A tryptophan sits among the helices that form this binding site, with leucines, a valine and several charged side chains as its neighbours. The target is a putative gram-negative pili assembly chaperone from an unclassified Cyanobium, or possibly one domain of it, and the binder is a nanobody.

Target sequence: MNAPLFSTSESLLGSLCHEAQALRGRGIQLAQALERCCDRSLRDRLGAESRQVLSRRRELLEVAKAWQRQGRGHSLALELLVELSSRPIPVA

Starting nanobody: EVKLVESGGGLVQPGGSLRLSCAASGSIDNFLFIGWYRQTPGKQRDLVADIVLRRYINYGDSVKGRFTISRDNTKNTVYLQMNSLKPEDTAVYYCYGRLSSDNDYWGQGTQVTVSS

The predicted pose of the binder on its target:
């Protein structure tokens, strides 16, 4: 009864945090690659992926905000998801 | 706005199966999460299953292994396949979708009754 919802939220939050961490890392990699890239075709593809990364990060943040408003999953994992999804990606 | 319409409920014997459908008036890919809740009289609505960010699937503990959520983007429909039904699964099942932190939608519900 009480444990199922919380346990499910913790497991899902863990998965979302993992994705958020990976997205931030990929965003850093993309920023570095764009700094070095001379080829226009590759630069366009890297730029498109960078925009997809930013869009997905916004979605993760919106899920976290929705769950905070619902009182669902008020835990350290939810706070971590907000941090990982909102921390700026360094640009060169 | 977006409209969610459930169908597929009914009366079934214990051990039986049903498939619920939730048809959305727009693309289901626009939802941050979309899925199913259920409610028995006098109780709060409980999460049954949802799809989060088009990728993650989440089940309530009491339905894991028995229920399967899925989607068909060409029909803008989310399904709940319910197997090995028990009397405890008797409830009104609601489709629920959230577009943003501020914007959500509920269907009107479909009755599922599991009784011999």
């Amino acid at each position: 009864m009480n444990a199922p919802l919380f346990s499910t939220s913790e497991s899902l939050l863990g998965s979302l945090c993992h994705e958020a961490q990976a997205l931030r890392g990929r965003g850093i990699q993309l920023a570095q690659a764009l700094e070095r890239c001379c080829d226009r075709s590759l630069r366009d593809r890297l730029g498109a992926e960078s925009r997809q990364v930013l869009s997905r990060r916004r979605e993760l943040l919106e899920v976290a905000k929705a769950w905070q408003r619902q009182g669902r999953g008020h835990s350290l994992a939810l706070e971590l998801l907000v941090e990982l999804s909102s921390r700026p990606i360094p640009v060169a | 706005e977006v409209k969610l319409v459930e169908s597929g409920g009914g009366l079934v014997q214990p051990g039986g199966s049903l498939r619920l459908s939730c048809a959305a008036s727009g693309s289901i890919d626009n939802f941050l999460f979309i899925g199913w809740y259920r409610q028995t009289p006098g109780k709060q609505r409980d999460l049954v299953a949802d799809i989060v960010l088009r990728r993650y699937i989440n089940y309530g503990d009491s339905v894991k292994g028995r229920f399967t959520i899925s989607r068909d983007n060409t029909k803008n429909t989310v399904y709940l396949q319910m197997n090995s039904l028990k009397p405890e699964d008797t409830a009104v099942y609601y489709c629920y979708g959230r577009l943003s932190s501020d914007n959500d939608y509920w269907g009107q519900g479909t009755q599922v009754t599991v009784s011999s």

Every structure here, and every gain, loss or tie, is a computational estimate and not a measurement. Residues are numbered sequentially along each chain, not by an antibody scheme. Each step makes one substitution in the parent sequence, meaning the best design so far.

What does N58Y do in CDR2, where the binder's asparagine rests against target L12?

Prediction: The effect is positive, and N58Y is carried forward. The tyrosine lies against target F6, S7 and T8, and binder I57 forms a backbone hydrogen bond with target P4, although binder S101 loses its bonds to target E62. The larger ring probably helps by reaching the target's N-terminal stretch.

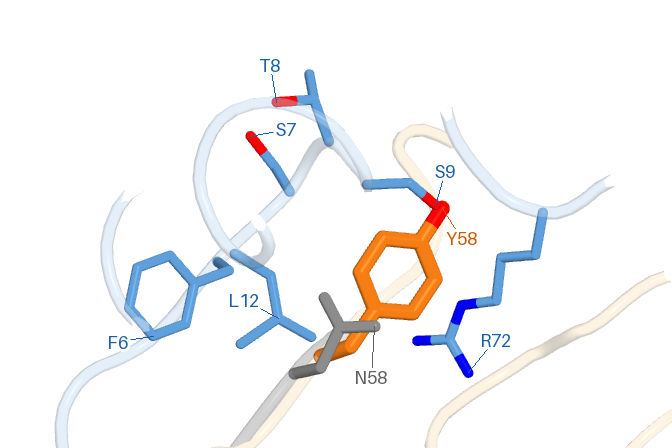
N58Y near target F6, S7, T8 and L12, with the old side chain gray, the new one orange and target residues blue. Throughout, dashed lines are the polar contacts of just the one model drawn; only those that persist from model to model count as bonds in the text.

How does Y58D fare, putting an acid in place of the ring that touches target F6, S7 and T8?

Prediction: It underperforms in silico. The aspartate touches target L12 and forms a salt bridge with target R72, but the N-terminal contacts disappear. The charge pair seems a poor exchange for the ring's broad surface.

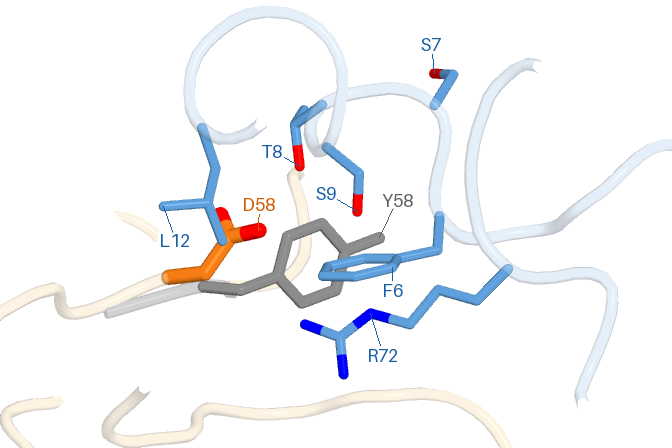
Y58D with target F6, S7, T8, L12 and R72.

Binder Y56 in CDR2 covers target F6, L12, S15 and L16 and hydrogen bonds to E19. What follows from Y56L?

Prediction: The effect is strongly negative, and the complex can no longer be modelled reliably. Leucine keeps the hydrophobic character, but presumably lacks the shape and polar tip this spot needs.

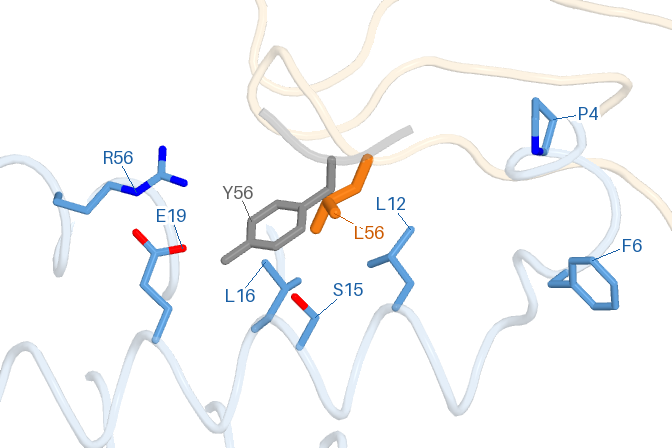
Y56L with target F6, L12, S15, L16 and E19.

What about F33A, which removes a CDR1 ring lying against target A66, W67 and Q70?

Prediction: The variant is superior by the score and becomes the parent sequence. The alanine has no consistent target contact, while binder S101 regains its hydrogen bonds to target E62. The bulky ring may have kept CDR3 from settling against the helix.

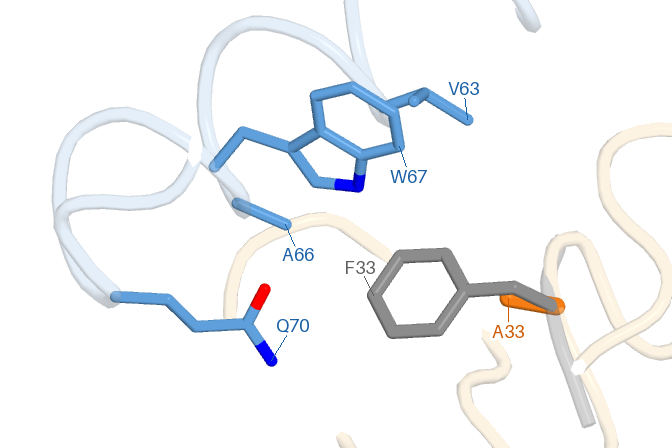
F33A with target V63, A66, W67 and Q70.

Next door, binder L32 sits against target E59, E62 and V63. How does L32F compare?

Prediction: It is expected to hurt badly, and no dependable binding arrangement emerges. A rigid ring may be too large for the space beside the helix.

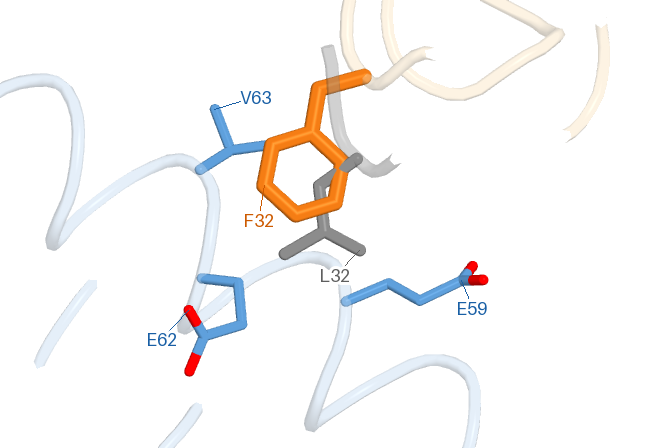
L32F with target E59, E62 and V63.

In CDR3, binder R98 leans on target A66. What is the effect of R98L?

Prediction: The leucine version outperforms the parent sequence in silico and replaces it. The A66 contact remains, though CDR2 loses its contacts with target F6. A compact, uncharged side chain likely suits the alanine's methyl group better than an arginine that had no salt bridge to the target.

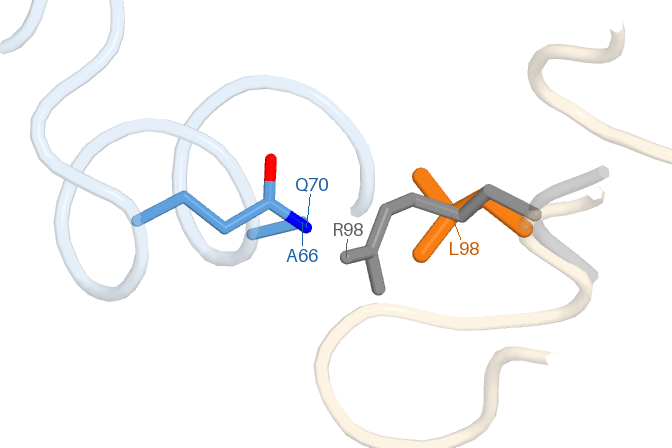
R98L with target A66 and Q70.

Binder R54 in CDR2 forms a salt bridge with target E59, but also lies near the positive target R56. What happens with R54I?

Prediction: The result is far inferior by the score. Isoleucine makes no lasting contact with the target, which suggests that the salt bridge is worth more than relief from the nearby like charge.

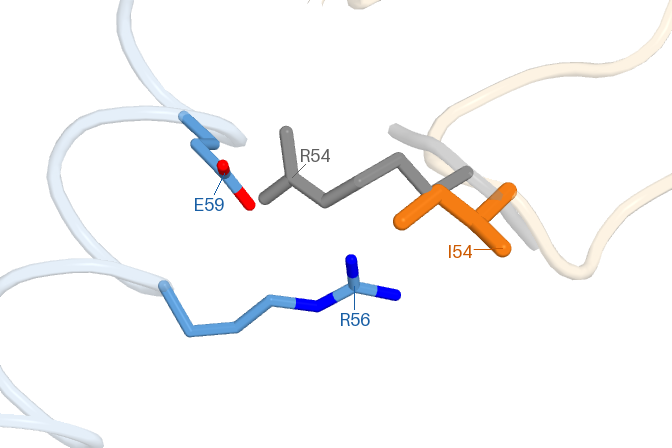
R54I with target R56 and E59.

What does S101A change? This CDR3 serine touches target E62 and K65, bonds to E62 through its hydroxyl, and bonds to E62 and R69 through its backbone.

Prediction: The effect is neutral, so serine stays. Alanine keeps the backbone bonds and the packing, and CDR2 picks up contacts with target P4 and F6. The hydroxyl appears dispensable.

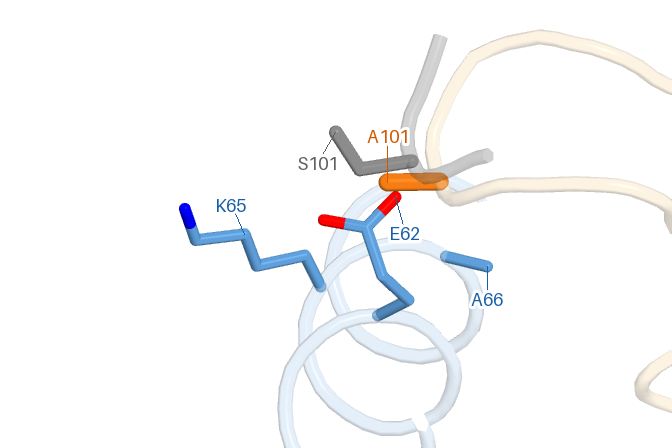
S101A with target E62, K65 and A66.

How does L32Y do at the CDR1 leucine that meets target E59, E62 and V63?

Prediction: It underperforms by a wide margin in silico. The tyrosine touches the same residues, but the nanobody shifts on the target. As with phenylalanine, the ring's bulk is the likely trouble.

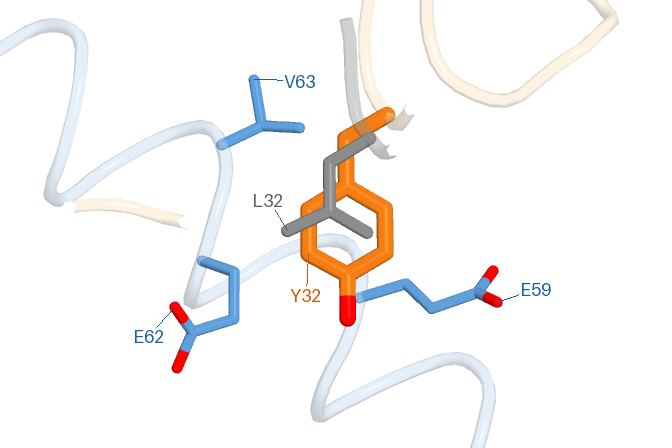
L32Y with target E59, E62 and V63.

What if R54E reverses the charge of the binder arginine that pairs with target E59 and lies near target R56?

Prediction: The substitution is expected to hurt, though less than isoleucine did. The glutamate finds no stable partner, and binder V52 gains a contact with target V63. Losing the E59 bridge probably explains the drop, perhaps softened by a distant attraction to R56.

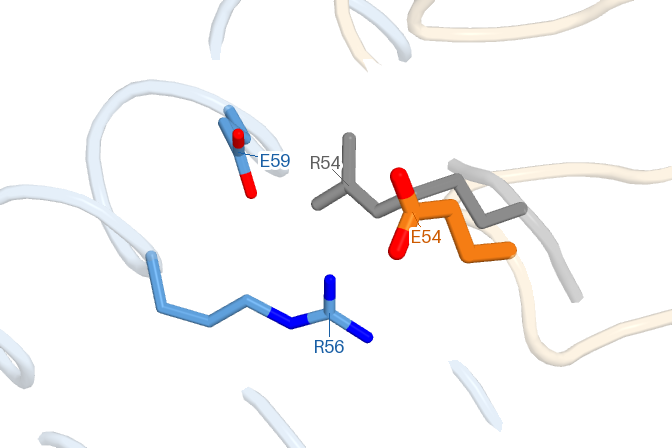
R54E with target R56 and E59.

And R54S, which puts a small polar residue at the same position facing target E59 and R56?

Prediction: The effect is strongly negative. Serine does not hold any target residue. Hydrophobic, acidic and small polar replacements all give up the E59 salt bridge and all fall behind, which points to that pairing as the arginine's contribution.

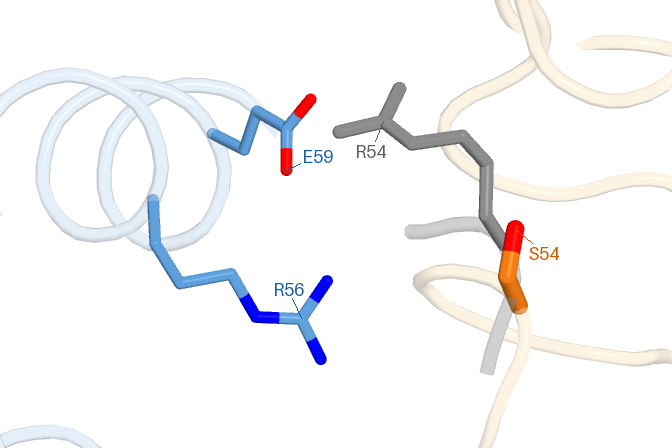
R54S with target R56 and E59.

How does L32F fare now that the parent sequence carries R98L, with binder L32 still against target E59, E62 and V63?

Prediction: It is inferior by the score, though less severely than before. This time the ring is modelled against the same residues, and CDR2 gains contacts with target L5 and F6. The contacts do not explain the loss, but a poorer fit than leucine's remains plausible.

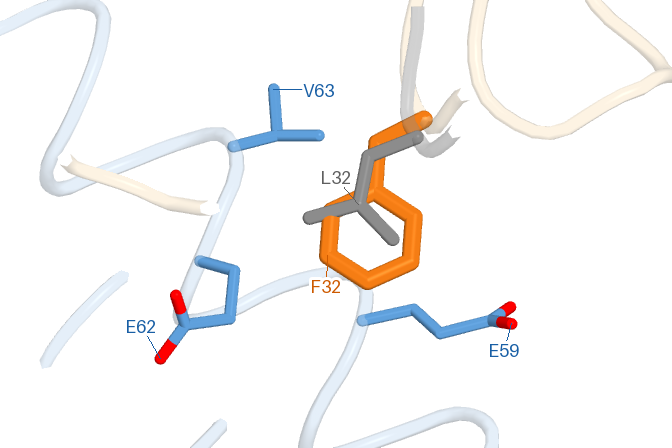
L32F in the R98L background, with target E59, E62 and V63.

Binder R55 in CDR2 forms a salt bridge with target E19 and sits close to target R56. What comes of R55E?

Prediction: The two designs tie in silico, and arginine is retained. Glutamate bridges to R56 and now has E19 as its like-charged neighbour, while CDR2 adds contacts with target F6. Either charge gets an attraction and a repulsion here, which may be why the swap evens out.

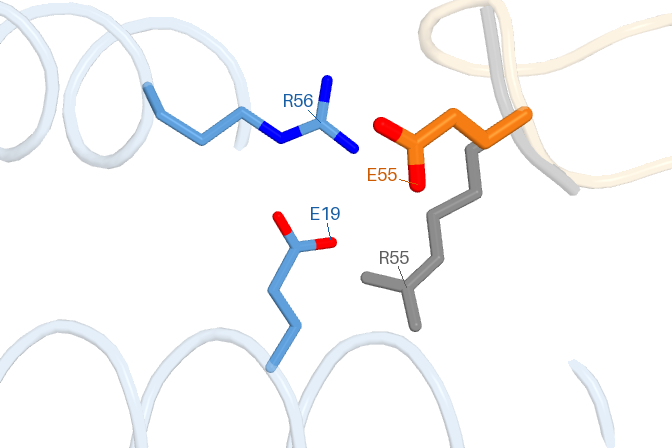
R55E with target E19 and R56.

What does N103K do at a CDR3 position that has no regular contact with the target?

Prediction: It is expected to hurt greatly. Lysine does not engage the target either, yet the nanobody moves, binder S101 loses its bonds to target E62, and binder L47 leaves target R72. The cause looks indirect, perhaps a change in the shape or charge of CDR3.

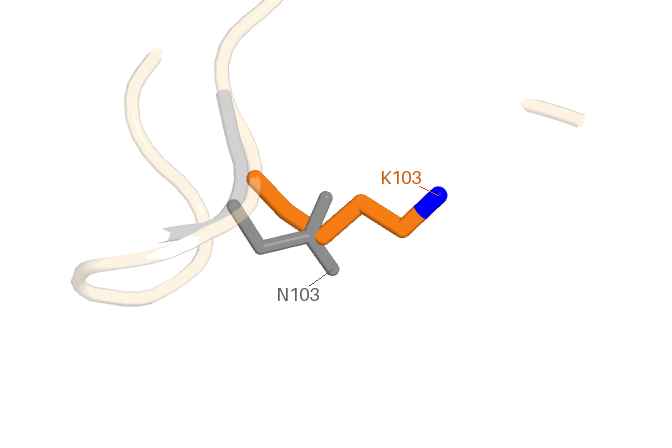
N103K, with no target residue near enough to be drawn.

What about R55K, which keeps the positive charge between target E19, the arginine's salt bridge partner, and target R56?

Prediction: The score is essentially unchanged, and the parent sequence stands. Lysine gives up the E19 bridge and touches target P4, while neighbouring CDR2 residues gain N-terminal contacts. That bridge seems replaceable.

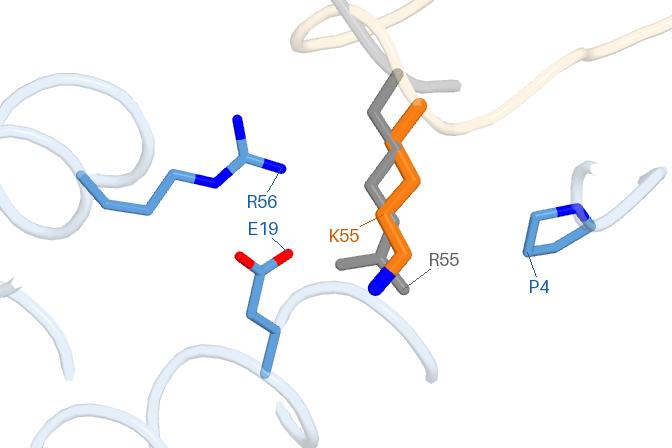
R55K with target P4, E19 and R56.

Binder Y96, at the base of CDR3, hydrogen bonds to target Q70. What is the outcome of Y96D?

Prediction: The variant underperforms heavily in silico. Aspartate loses touch with the target and the interface rearranges: binder Y37 bonds to target R72, while binder L47 leaves R72 and binder R55 loses its bridge to target E19. Tyrosine probably supplies both the reach to Q70 and support for the surrounding structure.

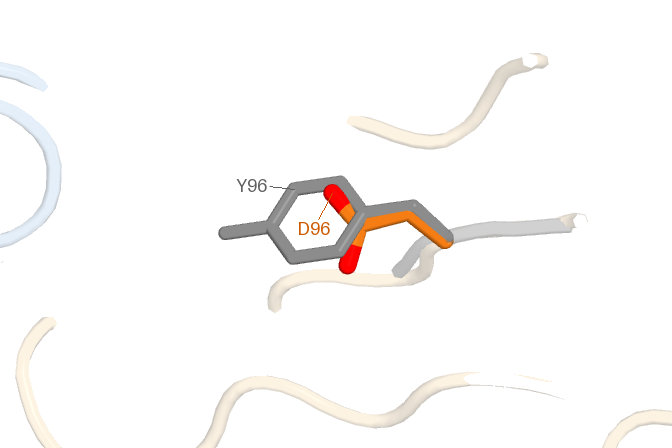
Y96D, with the old binder laid onto the new pose and no target residue near enough to be drawn.

How does Y56H compare, given that the binder's tyrosine now lies against target L12, S15, L16 and E19 and hydrogen bonds to E19?

Prediction: It is far inferior by the score. Histidine keeps the hydrogen bond and still touches L12, S15 and L16, but no longer packs against E19. So small a change in contacts hardly explains the drop, though the smaller, more polar ring may cover the leucines less well.

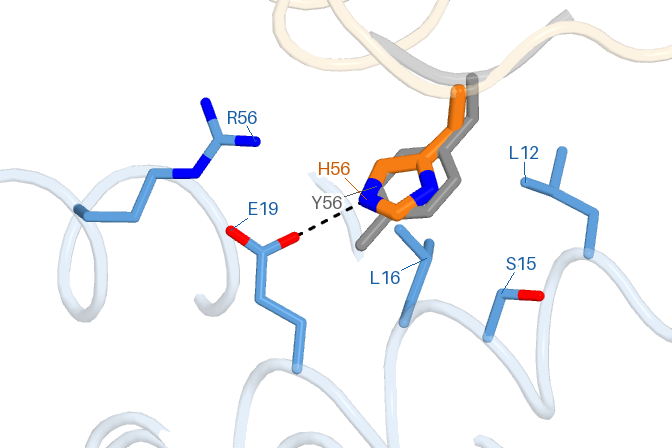
Y56H with target L12, S15, L16 and E19.

What does S100G do to a CDR3 residue that only grazes target E62?

Prediction: It is expected neither to help nor to hurt, and is not adopted. Glycine brushes target E62 and A66, and CDR2 gains contacts with target P4 and F6. The serine side chain seems to add little.

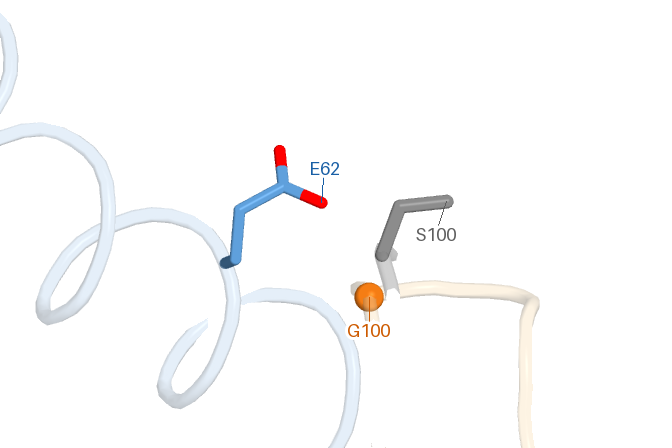
S100G with target E62.

Binder L53 in CDR2 nestles among target R56, E59, L60 and V63, and its backbone hydrogen bonds to R56. What follows from L53G?

Prediction: The effect is strongly negative, with no trustworthy model of the complex. Glycine removes the side chain that fills this hollow and may also loosen the loop that presents the backbone bond.

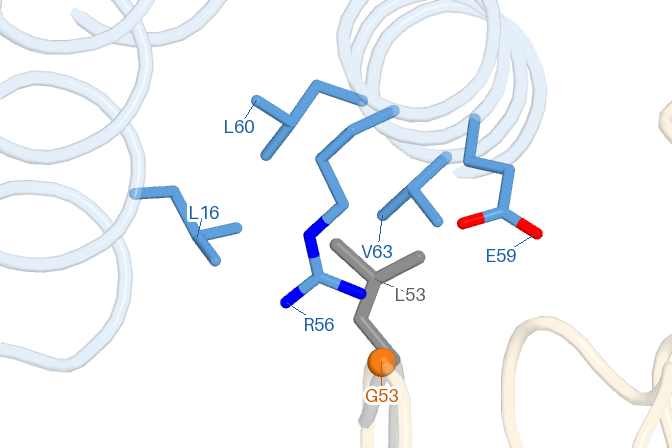
L53G, laid onto the earlier design's pose, with target L16, R56, E59, L60 and V63.

Which design is best overall?

The one carrying F33A, N58Y and R98L. It is far superior to the start by the score, and its interface is predicted with confidence.

Final nanobody: EVKLVESGGGLVQPGGSLRLSCAASGSIDNFLAIGWYRQTPGKQRDLVADIVLRRYIYYGDSVKGRFTISRDNTKNTVYLQMNSLKPEDTAVYYCYGLLSSDNDYWGQGTQVTVSS

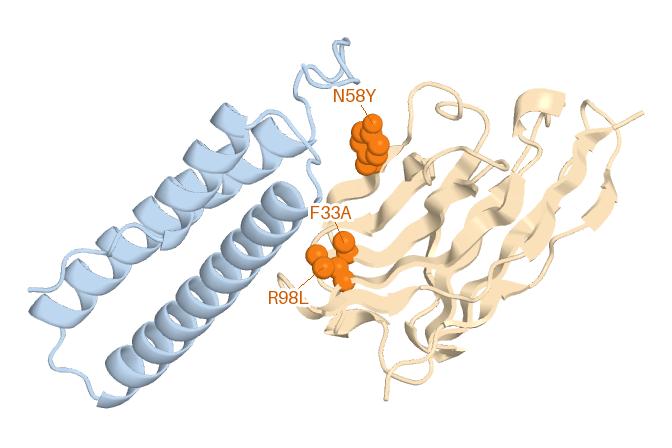
The final complex, with the target pale blue, the binder pale orange and the side chains that differ from the start as orange spheres.

What does this target want from a binder?

The predictions favor an interface centred on CDR2: leucine at binder position 53 against target L60 and V63, arginine at 54 paired with target E59, and tyrosine at 56 covering target L12 and L16 while bonding to E19. They also favor tyrosine at 58, which rests on target L12 in the final model, its N-terminal contacts having come and gone. Along the helix running from target E59 to Q70, they favor moderate bulk: leucines at binder positions 32 and 98 and a small residue at 33, with tyrosine at 96 reaching Q70.

Binder positions 55, 100 and 101 tolerate the substitutions tried, and 101 appears to work mainly through its backbone. The models argue against aromatic rings at 32, aspartate at 58 or 96, lysine at 103, and giving up L53, R54 or Y56.